The target was a PD(D/E)XK endonuclease domain-containing protein from a Candidatus Bathyarchaeota archaeon: MPTIRNTRGIDIIASKENKTINIQVKTNSYGKTKYPLSEENENLVSDRLYYVFVTLKERTERPDFYIVPSKFVADYIKKTHEHWATLPPKVQKETYEGASKDEIVSKRRKSKLRRFPNYVGEMLTEFKDFKINNYRDRWDLLE

The starting design was a 64-residue minibinder: MKNKKSIELIEDILEMIFEHFGGGDSEKFLELYRKRKDSKKKIEIKAYVDEDFSEEFTFTVYLN

Folding the sequences together gives this model.
């Protein structure tokens, strides 16, 4: 069975007179709760840039849509990644065996993978009340 | 990587963007999108939202 490992994003630019918005579409498979992003997304910030996160469902069901401003996404993934890198690993991994704490942190900081949401968010006061469902169908943000 | 659900997804998103940002007739834009489908990575749609041609609305969709 073919597996879609990387669903490339869809970029939409919509323009009306002198106003432009950019949409980054990120999709996830049914049953998944996290959207993979990259280090580059930490710097992708604009008052006119929004993410549309999509959870695909069964063919006959409407997808879930979450509209999130780019500044929030960028701040969130940057801060949660940095904190995550300093935490003890959640599972025992042979690749960490024998490594010092500093070596593990350095390796994790170099990872380009980001996650939105990230379980670490609940540990940070700034983000502890964030739930992606607060952004469900927030198409009004584009107005 | 396009499939049936991916195509329907783009149409759903364009509809919502047009209704909330564009303010015009989304059905007309969807018709133009369907007629201009491209196997390549870029689709552009341009139309005017008023009879005086004073307000132009464009969508550019980059795939992949």
């Amino acid at each position: 069975m073919p597996t879609i490992r990387n669903t490339r994003g869809i970029d939409i630019i919509a323009s009306k007179e002198n106003k432009t918005i950019n949409i980054q579409v990120k999709t996830n498979s049914y049953g998944k709760t996290k959207y993979p992003l990259s280090e580059e997304n930490e710097n992708l910030v604009s008052d006119r840039l929004y993410y549309v996160f999509v959870t695909l469902k069964e063919r006959t069901e409407r997808p879930d849509f979450y509209i999130v401003p780019s500044k929030f996404v960028a701040d969130y993934i940057k801060k949660t990644h940095e904190h995550w890198a300093t935490l003890p690993p959640k599972v025992q991994k042979e690749t960490y065996e024998g490594a010092s704490k500093d070596e593990i942190v350095s390796k994790r900081r170099k990872s380009k993978l980001r996650r939105f949401p990230n379980y670490v968010g609940e540990m940070l006061t700034e983000f502890k009340d964030f739930k992606i469902n607060n952004y469900r169908d927030r198409w009004d943000l584009l107005e | 990587m396009k499939n049936k659900k991916s195509i329907e997804l783009i149409e759903d998103i364009l509809e919502m963007i047009f209704e909330h940002f564009g303010g015009g007739d989304s059905e007309k834009f969807l018709e133009l999108y369907r007629k201009r489908k491209d196997s390549k990575k870029k689709i552009e749609i341009k139309a005017y939202v008023d009879e005086d041609f004073s307000e132009e609305f464009t969508f550019t969709v980059y795939l992949n």

The site had two parts. Target Asp11, Ile13 and Ser15 formed a strand edge that paired, backbone to backbone, with the binder's second strand. Beside it, the binder's first helix covered a hydrophobic surface that included target Ile10, Ile12, Val25, Phe65 and Trp139.

Every structure and effect described here came from computer modelling of the interface, not from measurement. Each mutant was made from, and compared with, the best design so far, called the template.

## Mutant 1: position 10

In the binder's helix, isoleucine 10, which rested against the target's own Ile10, was changed to phenylalanine. Predicted binding was about the same, and the template was kept. The ring met the same partner, so the extra hydrophobic bulk apparently added little.

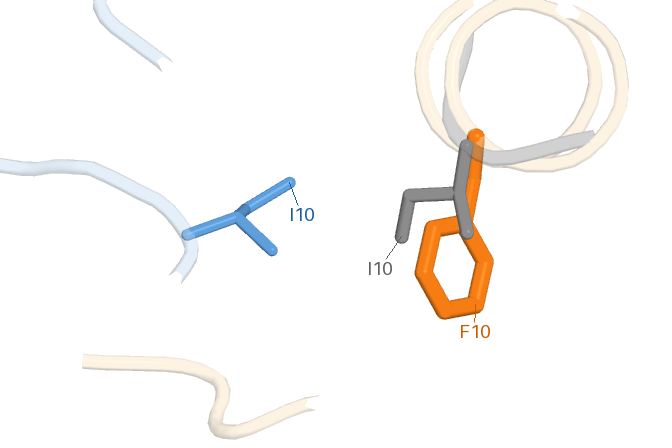
Isoleucine 10 to phenylalanine beside target Ile10, with the old side chain gray, the new one orange and the target blue. Each close-up shows one of several predicted models, with close polar atoms joined by dashes; the text follows the consensus of the predictions, so the two can differ.

## Mutant 2: position 21

Phenylalanine 21, at the end of the binder's helix, became histidine. Its ring had nestled among target Ala14, Ser15, Lys16, Lys19, Thr20 and Ile21. This mutant was expected to be a weaker binder and was dropped. It could not be placed reliably on the target, but the smaller, more polar ring probably suited the site's nonpolar surfaces less well.

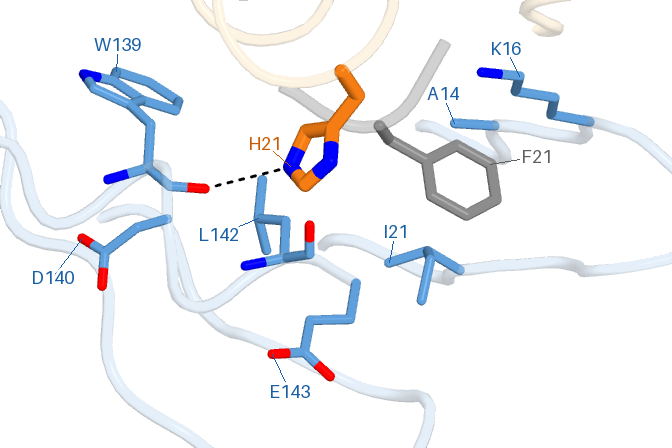
Phenylalanine 21 to histidine, with target residues including Ala14, Lys16 and Ile21.

## Mutant 3: positions 4 and 55

This mutant combined lysine 4 to glutamate with glutamate 55 to aspartate. Both old residues lay near like charges: helix residue Lys4 near target Arg59, and loop residue Glu55 against target Glu17 and its neighbour Lys16. Predicted binding hardly moved, so neither was retained. Glu4 found no lasting partner, while Asp55 lost the packing and stayed near Glu17, probably leaving that repulsion unresolved.

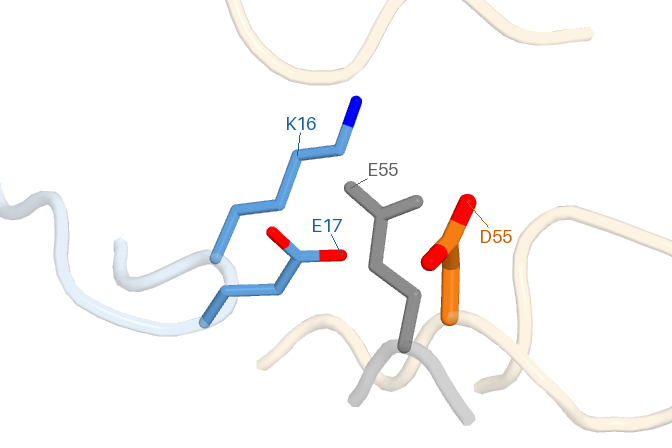
Glutamate 55 to aspartate, with target Lys16 and Glu17.

## Mutant 4: position 62

Tyrosine 62, on the binder's second strand, was changed to aspartate. It had lain against target Asp11 and Ile13 and shared a backbone hydrogen bond with Asp11. The mutant was expected to bind about equally well, and the template stayed. Asp62 lost Ile13 and brought a like charge to Asp11, and binder Leu63 left target Ile10. The backbone bond survived, suggesting that strand pairing mattered more here than the ring.

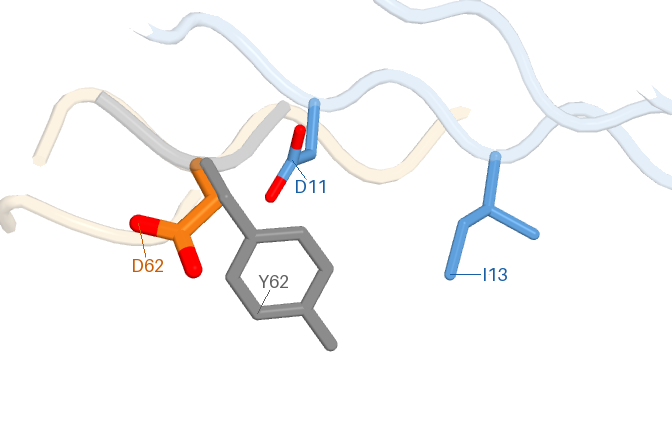
Tyrosine 62 to aspartate, with target Asp11 and Ile13.

## Mutant 5: positions 55 and 62

Glutamate 55 to leucine was paired with tyrosine 62 to lysine. Glu55 had touched target Lys16 and Glu17, and Tyr62 had touched target Asp11 and Ile13. Predicted binding was weaker, and the pair was discarded. On charge alone, both mutations looked reasonable beside acidic target residues. With no dependable model of the complex, the loss could not be explained or assigned to either.

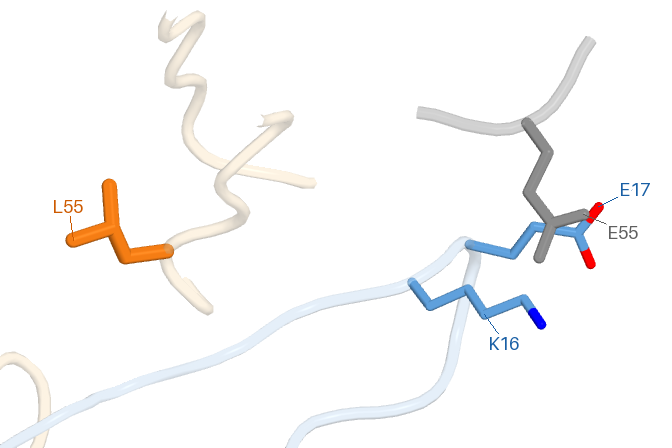
Glutamate 55 to leucine, overlaid on the template's pose beside target Lys16 and Glu17.

## Mutant 6: position 10

Binder isoleucine 10, in contact with target Ile10, was shortened to alanine. The result was expected to be a stronger binder and became the template. Ala10 only grazed target Ile10, but binder Leu9 now packed against that residue, while binder Phe57 lost contact with target Ala14. A small side chain may have let the helix settle differently, with its neighbour taking over the hydrophobic contact.

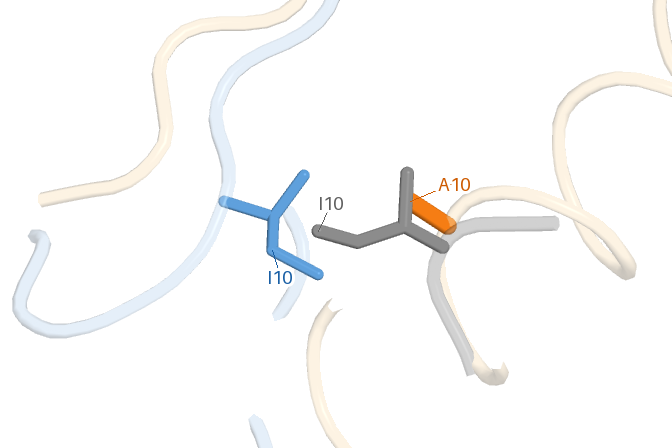
Isoleucine 10 to alanine, with target Ile10.

## Mutant 7: positions 5 and 21

The helix received two mutations, lysine 5 to leucine and phenylalanine 21 to glutamate. Lys5 had leaned on target Leu56, and Phe21 had filled the niche around target Ala14, Lys16 and Ile21. Predicted binding was far weaker, and neither was kept. No trustworthy bound arrangement emerged. Putting a carboxylate where a ring had packed was a plausible cause, although Leu5 could have contributed.

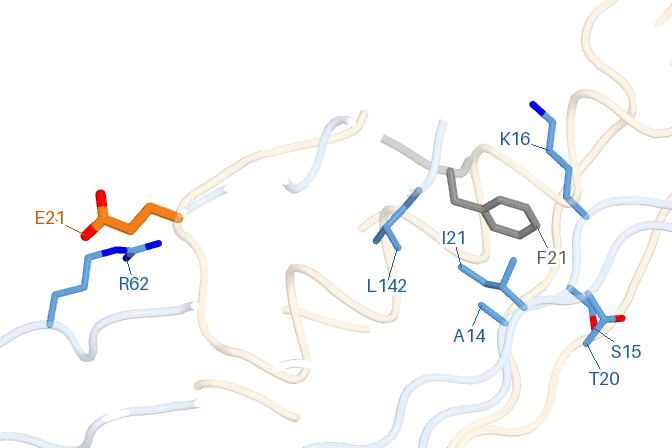
Phenylalanine 21 to glutamate, overlaid on the template's pose near target residues including Ala14, Lys16 and Ile21.

## Mutant 8: position 21

Phenylalanine 21, seated in that same niche, was changed to arginine alone. This mutant was expected to be a much weaker binder and was rejected. Arg21 merely brushed target Lys16 and Glu143. A long, charged side chain favors water, and it apparently could not replace the packing of a flat hydrophobic ring.

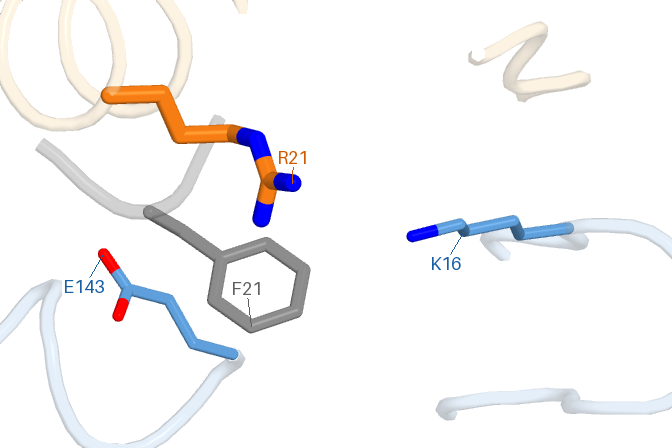
Phenylalanine 21 to arginine near target Lys16 and Glu143, with the template overlaid on the mutant's pose.

## Mutant 9: positions 21 and 56

Phenylalanine 21 to glutamate was combined with glutamate 56 to aspartate. Phe21 had occupied its niche, while Glu56, on the second strand, had made a backbone hydrogen bond with target Glu17. Predicted binding was far weaker, leaving the template in place. The complex was too uncertain to give contacts. Neither mutation was tested alone, but the other replacements of Phe21 made loss of the ring the likelier cause.

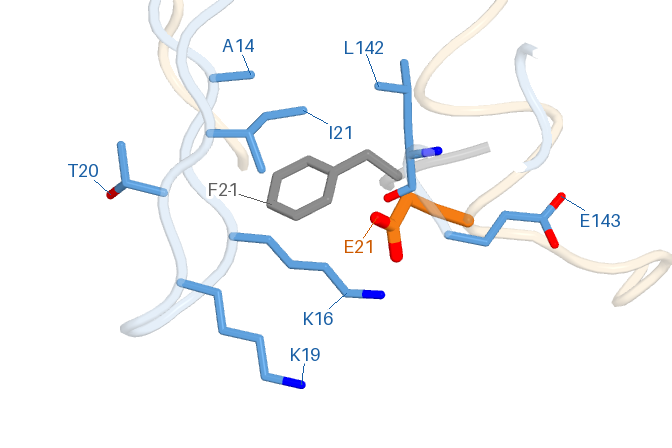
Phenylalanine 21 to glutamate, overlaid on the template's pose among target residues including Ala14, Lys16, Lys19 and Ile21.

## Mutant 10: position 13

Isoleucine 13, in the middle of the helix, became leucine. It had reached target Ile12, Val25, Val52, Phe65 and Trp139. The mutant was expected to be a weaker binder and was set aside. Leu13 lost Val52 and Trp139, and binder Leu14 came away from target Ile12. Leucine matches isoleucine in size but branches farther from the backbone, a shape that seemingly fitted less well in this template.

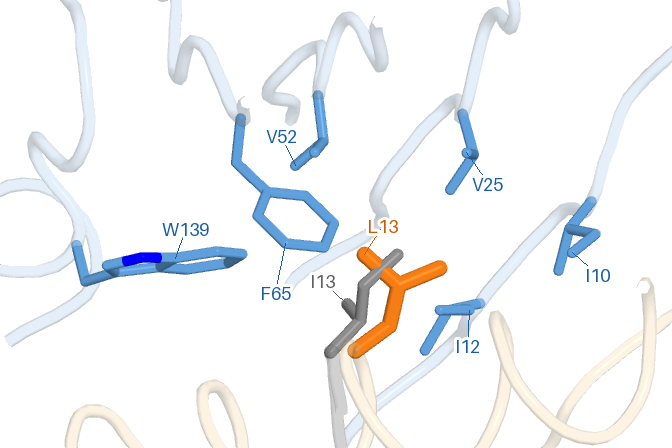
Isoleucine 13 to leucine, with target Ile10, Ile12, Val25, Val52, Phe65 and Trp139.

## Mutant 11: position 59

On the second strand, phenylalanine 59, which covered target Ala14, was changed to tryptophan. Predicted binding was much weaker, so phenylalanine stayed. Trp59 left Ala14 and only skimmed target Ile12 and Ile13, and binder Phe21 lost target Thr20. The larger ring probably did not fit the space that phenylalanine had used.

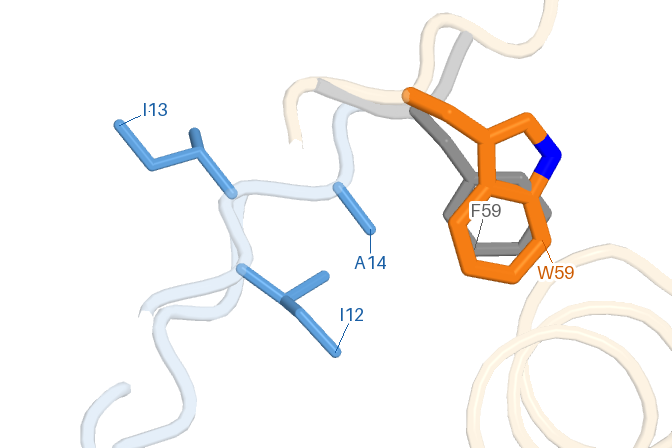
Phenylalanine 59 to tryptophan, with target Ile12, Ile13 and Ala14.

## Mutant 12: position 63

Leucine 63, in the binder's tail and against target Ile10, became isoleucine. Predicted binding was essentially unchanged, as was the template. Ile63 made only a glancing contact with target Gly9, while binder Phe57 gained target Ser15. As in mutant 4, the tail's packing against Ile10 appeared dispensable.

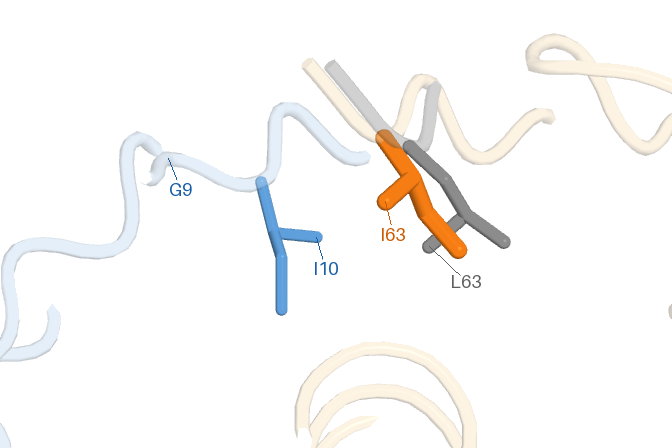
Leucine 63 to isoleucine, with target Gly9 and Ile10.

## Mutant 13: positions 10 and 57

Alanine 10 to lysine came with phenylalanine 57 to methionine. Ala10 had lightly touched target Ile10, and Phe57, on the second strand, had rested on target Lys16. The double mutant was expected to be a far weaker binder and was not kept. Its placement was unreliable. A charge beside the hydrophobic surface may have been costly, but the two effects could not be separated.

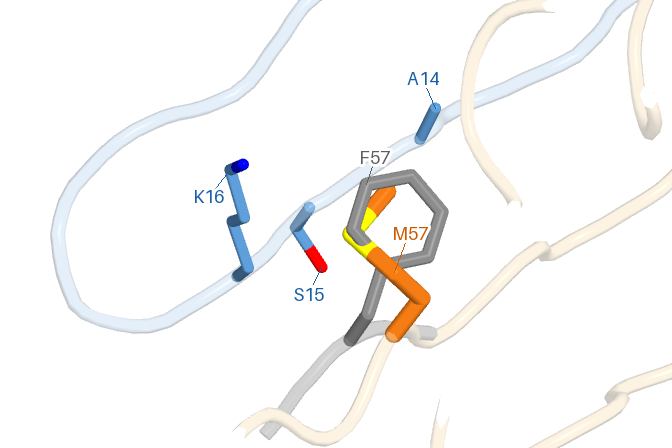
Phenylalanine 57 to methionine, with target Ala14, Ser15 and Lys16.

## Mutant 14: position 57

Phenylalanine 57, still lying on target Lys16, was changed to valine. Predicted binding was stronger, and Val57 joined Ala10 in the template. Valine scarcely reached target Ser15 and Lys16, so direct contacts did not explain the gain. Beta-branched residues favor strands, and valine may have steadied the one that paired with the target.

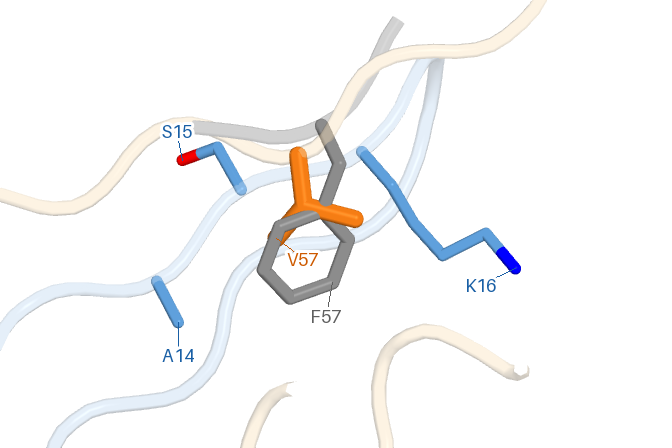
Phenylalanine 57 to valine, with target Ala14, Ser15 and Lys16.

## Mutant 15: positions 6 and 58

Serine 6 to lysine, in the helix, accompanied threonine 58 to asparagine, in the second strand. Ser6 had just reached target Ile10, and Thr58 had shared a backbone hydrogen bond with target Ser15. Expected to be a stronger binder, this mutant became the template. Lys6 lay against Ile10, presumably through its hydrocarbon stem, and Asn58 kept the backbone bond. Binder Asn64 also packed against target Asn6 and hydrogen-bonded to its backbone. The added contacts may have helped, but neither mutation could be credited alone.

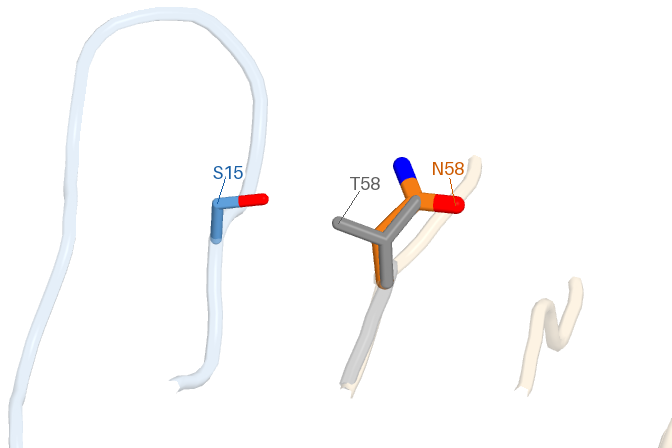
Threonine 58 to asparagine, with target Ser15.

## Mutant 16: positions 13 and 15

Isoleucine 13 to leucine was combined with glutamate 15 to proline, both in the helix. Ile13 had contacted target Ile12, Val25, Val52, Phe65 and Trp139, whereas Glu15 had no regular partner. Predicted binding was stronger, and both mutations were carried forward.

Leu13 again lost Val52 but this time kept Trp139, and Pro15 made no stable target contact. Binder Met1 gained target Thr27, and binder Asp12 gained target Phe65. A hydrogen bond to target Lys16 moved from the backbone of binder Gly22 to that of Phe21, and binder Glu55 no longer sat close to target Glu17. Proline often bends a helix and may have reseated this one. However, it was never tested alone, and the template had also changed since mutant 10.

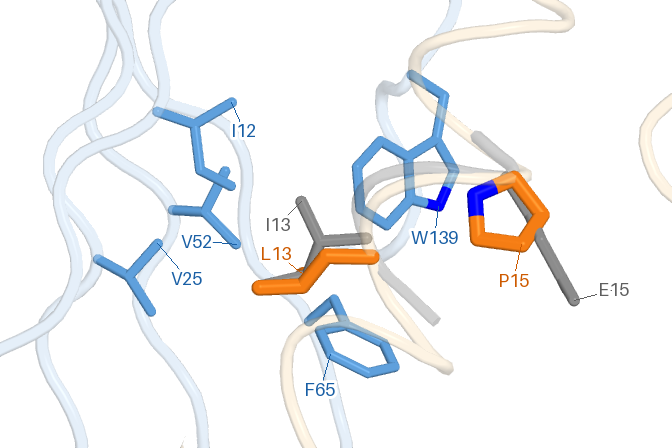
Isoleucine 13 to leucine and glutamate 15 to proline, with target Ile12, Val25, Val52, Phe65 and Trp139.

## What the predictions favored

The best design overall was mutant 16: MKNKKKIELAEDLLPMIFEHFGGGDSEKFLELYRKRKDSKKKIEIKAYVDEDFSEEVNFTVYLN

It carried Lys6, Ala10, Leu13, Pro15, Val57 and Asn58. Its interface was modelled with confidence, and its predicted binding was far stronger than that of the starting design.

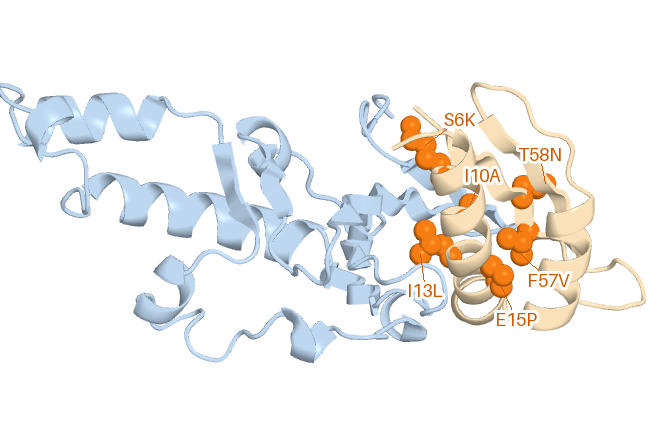
The final complex, with the target pale blue, the binder pale orange and the mutated side chains as orange spheres.

The predictions favored a hydrophobic helix face beside a paired strand. Binder Leu9, Leu13, Leu14, Met16 and Ile17 covered the target surface around Ile12, Phe65 and Trp139, and binder His20 hydrogen-bonded to target Glu143. Binder positions 58, 60 and 62 held the target's strand edge through their backbones.

The clearest side-chain preferences were for phenylalanine at binder positions 21 and 59. Position 13 suited a branched hydrophobic residue, with the choice of isoleucine or leucine apparently depending on the surrounding sequence. Smaller residues did best at positions 10 and 57, as alanine and valine, while Lys6 with Asn58 and Leu13 with Pro15 were favored as pairs. The predictions argued against polar or charged residues at 21, tryptophan at 59, and the combinations of Leu55 with Lys62 and Lys10 with Met57.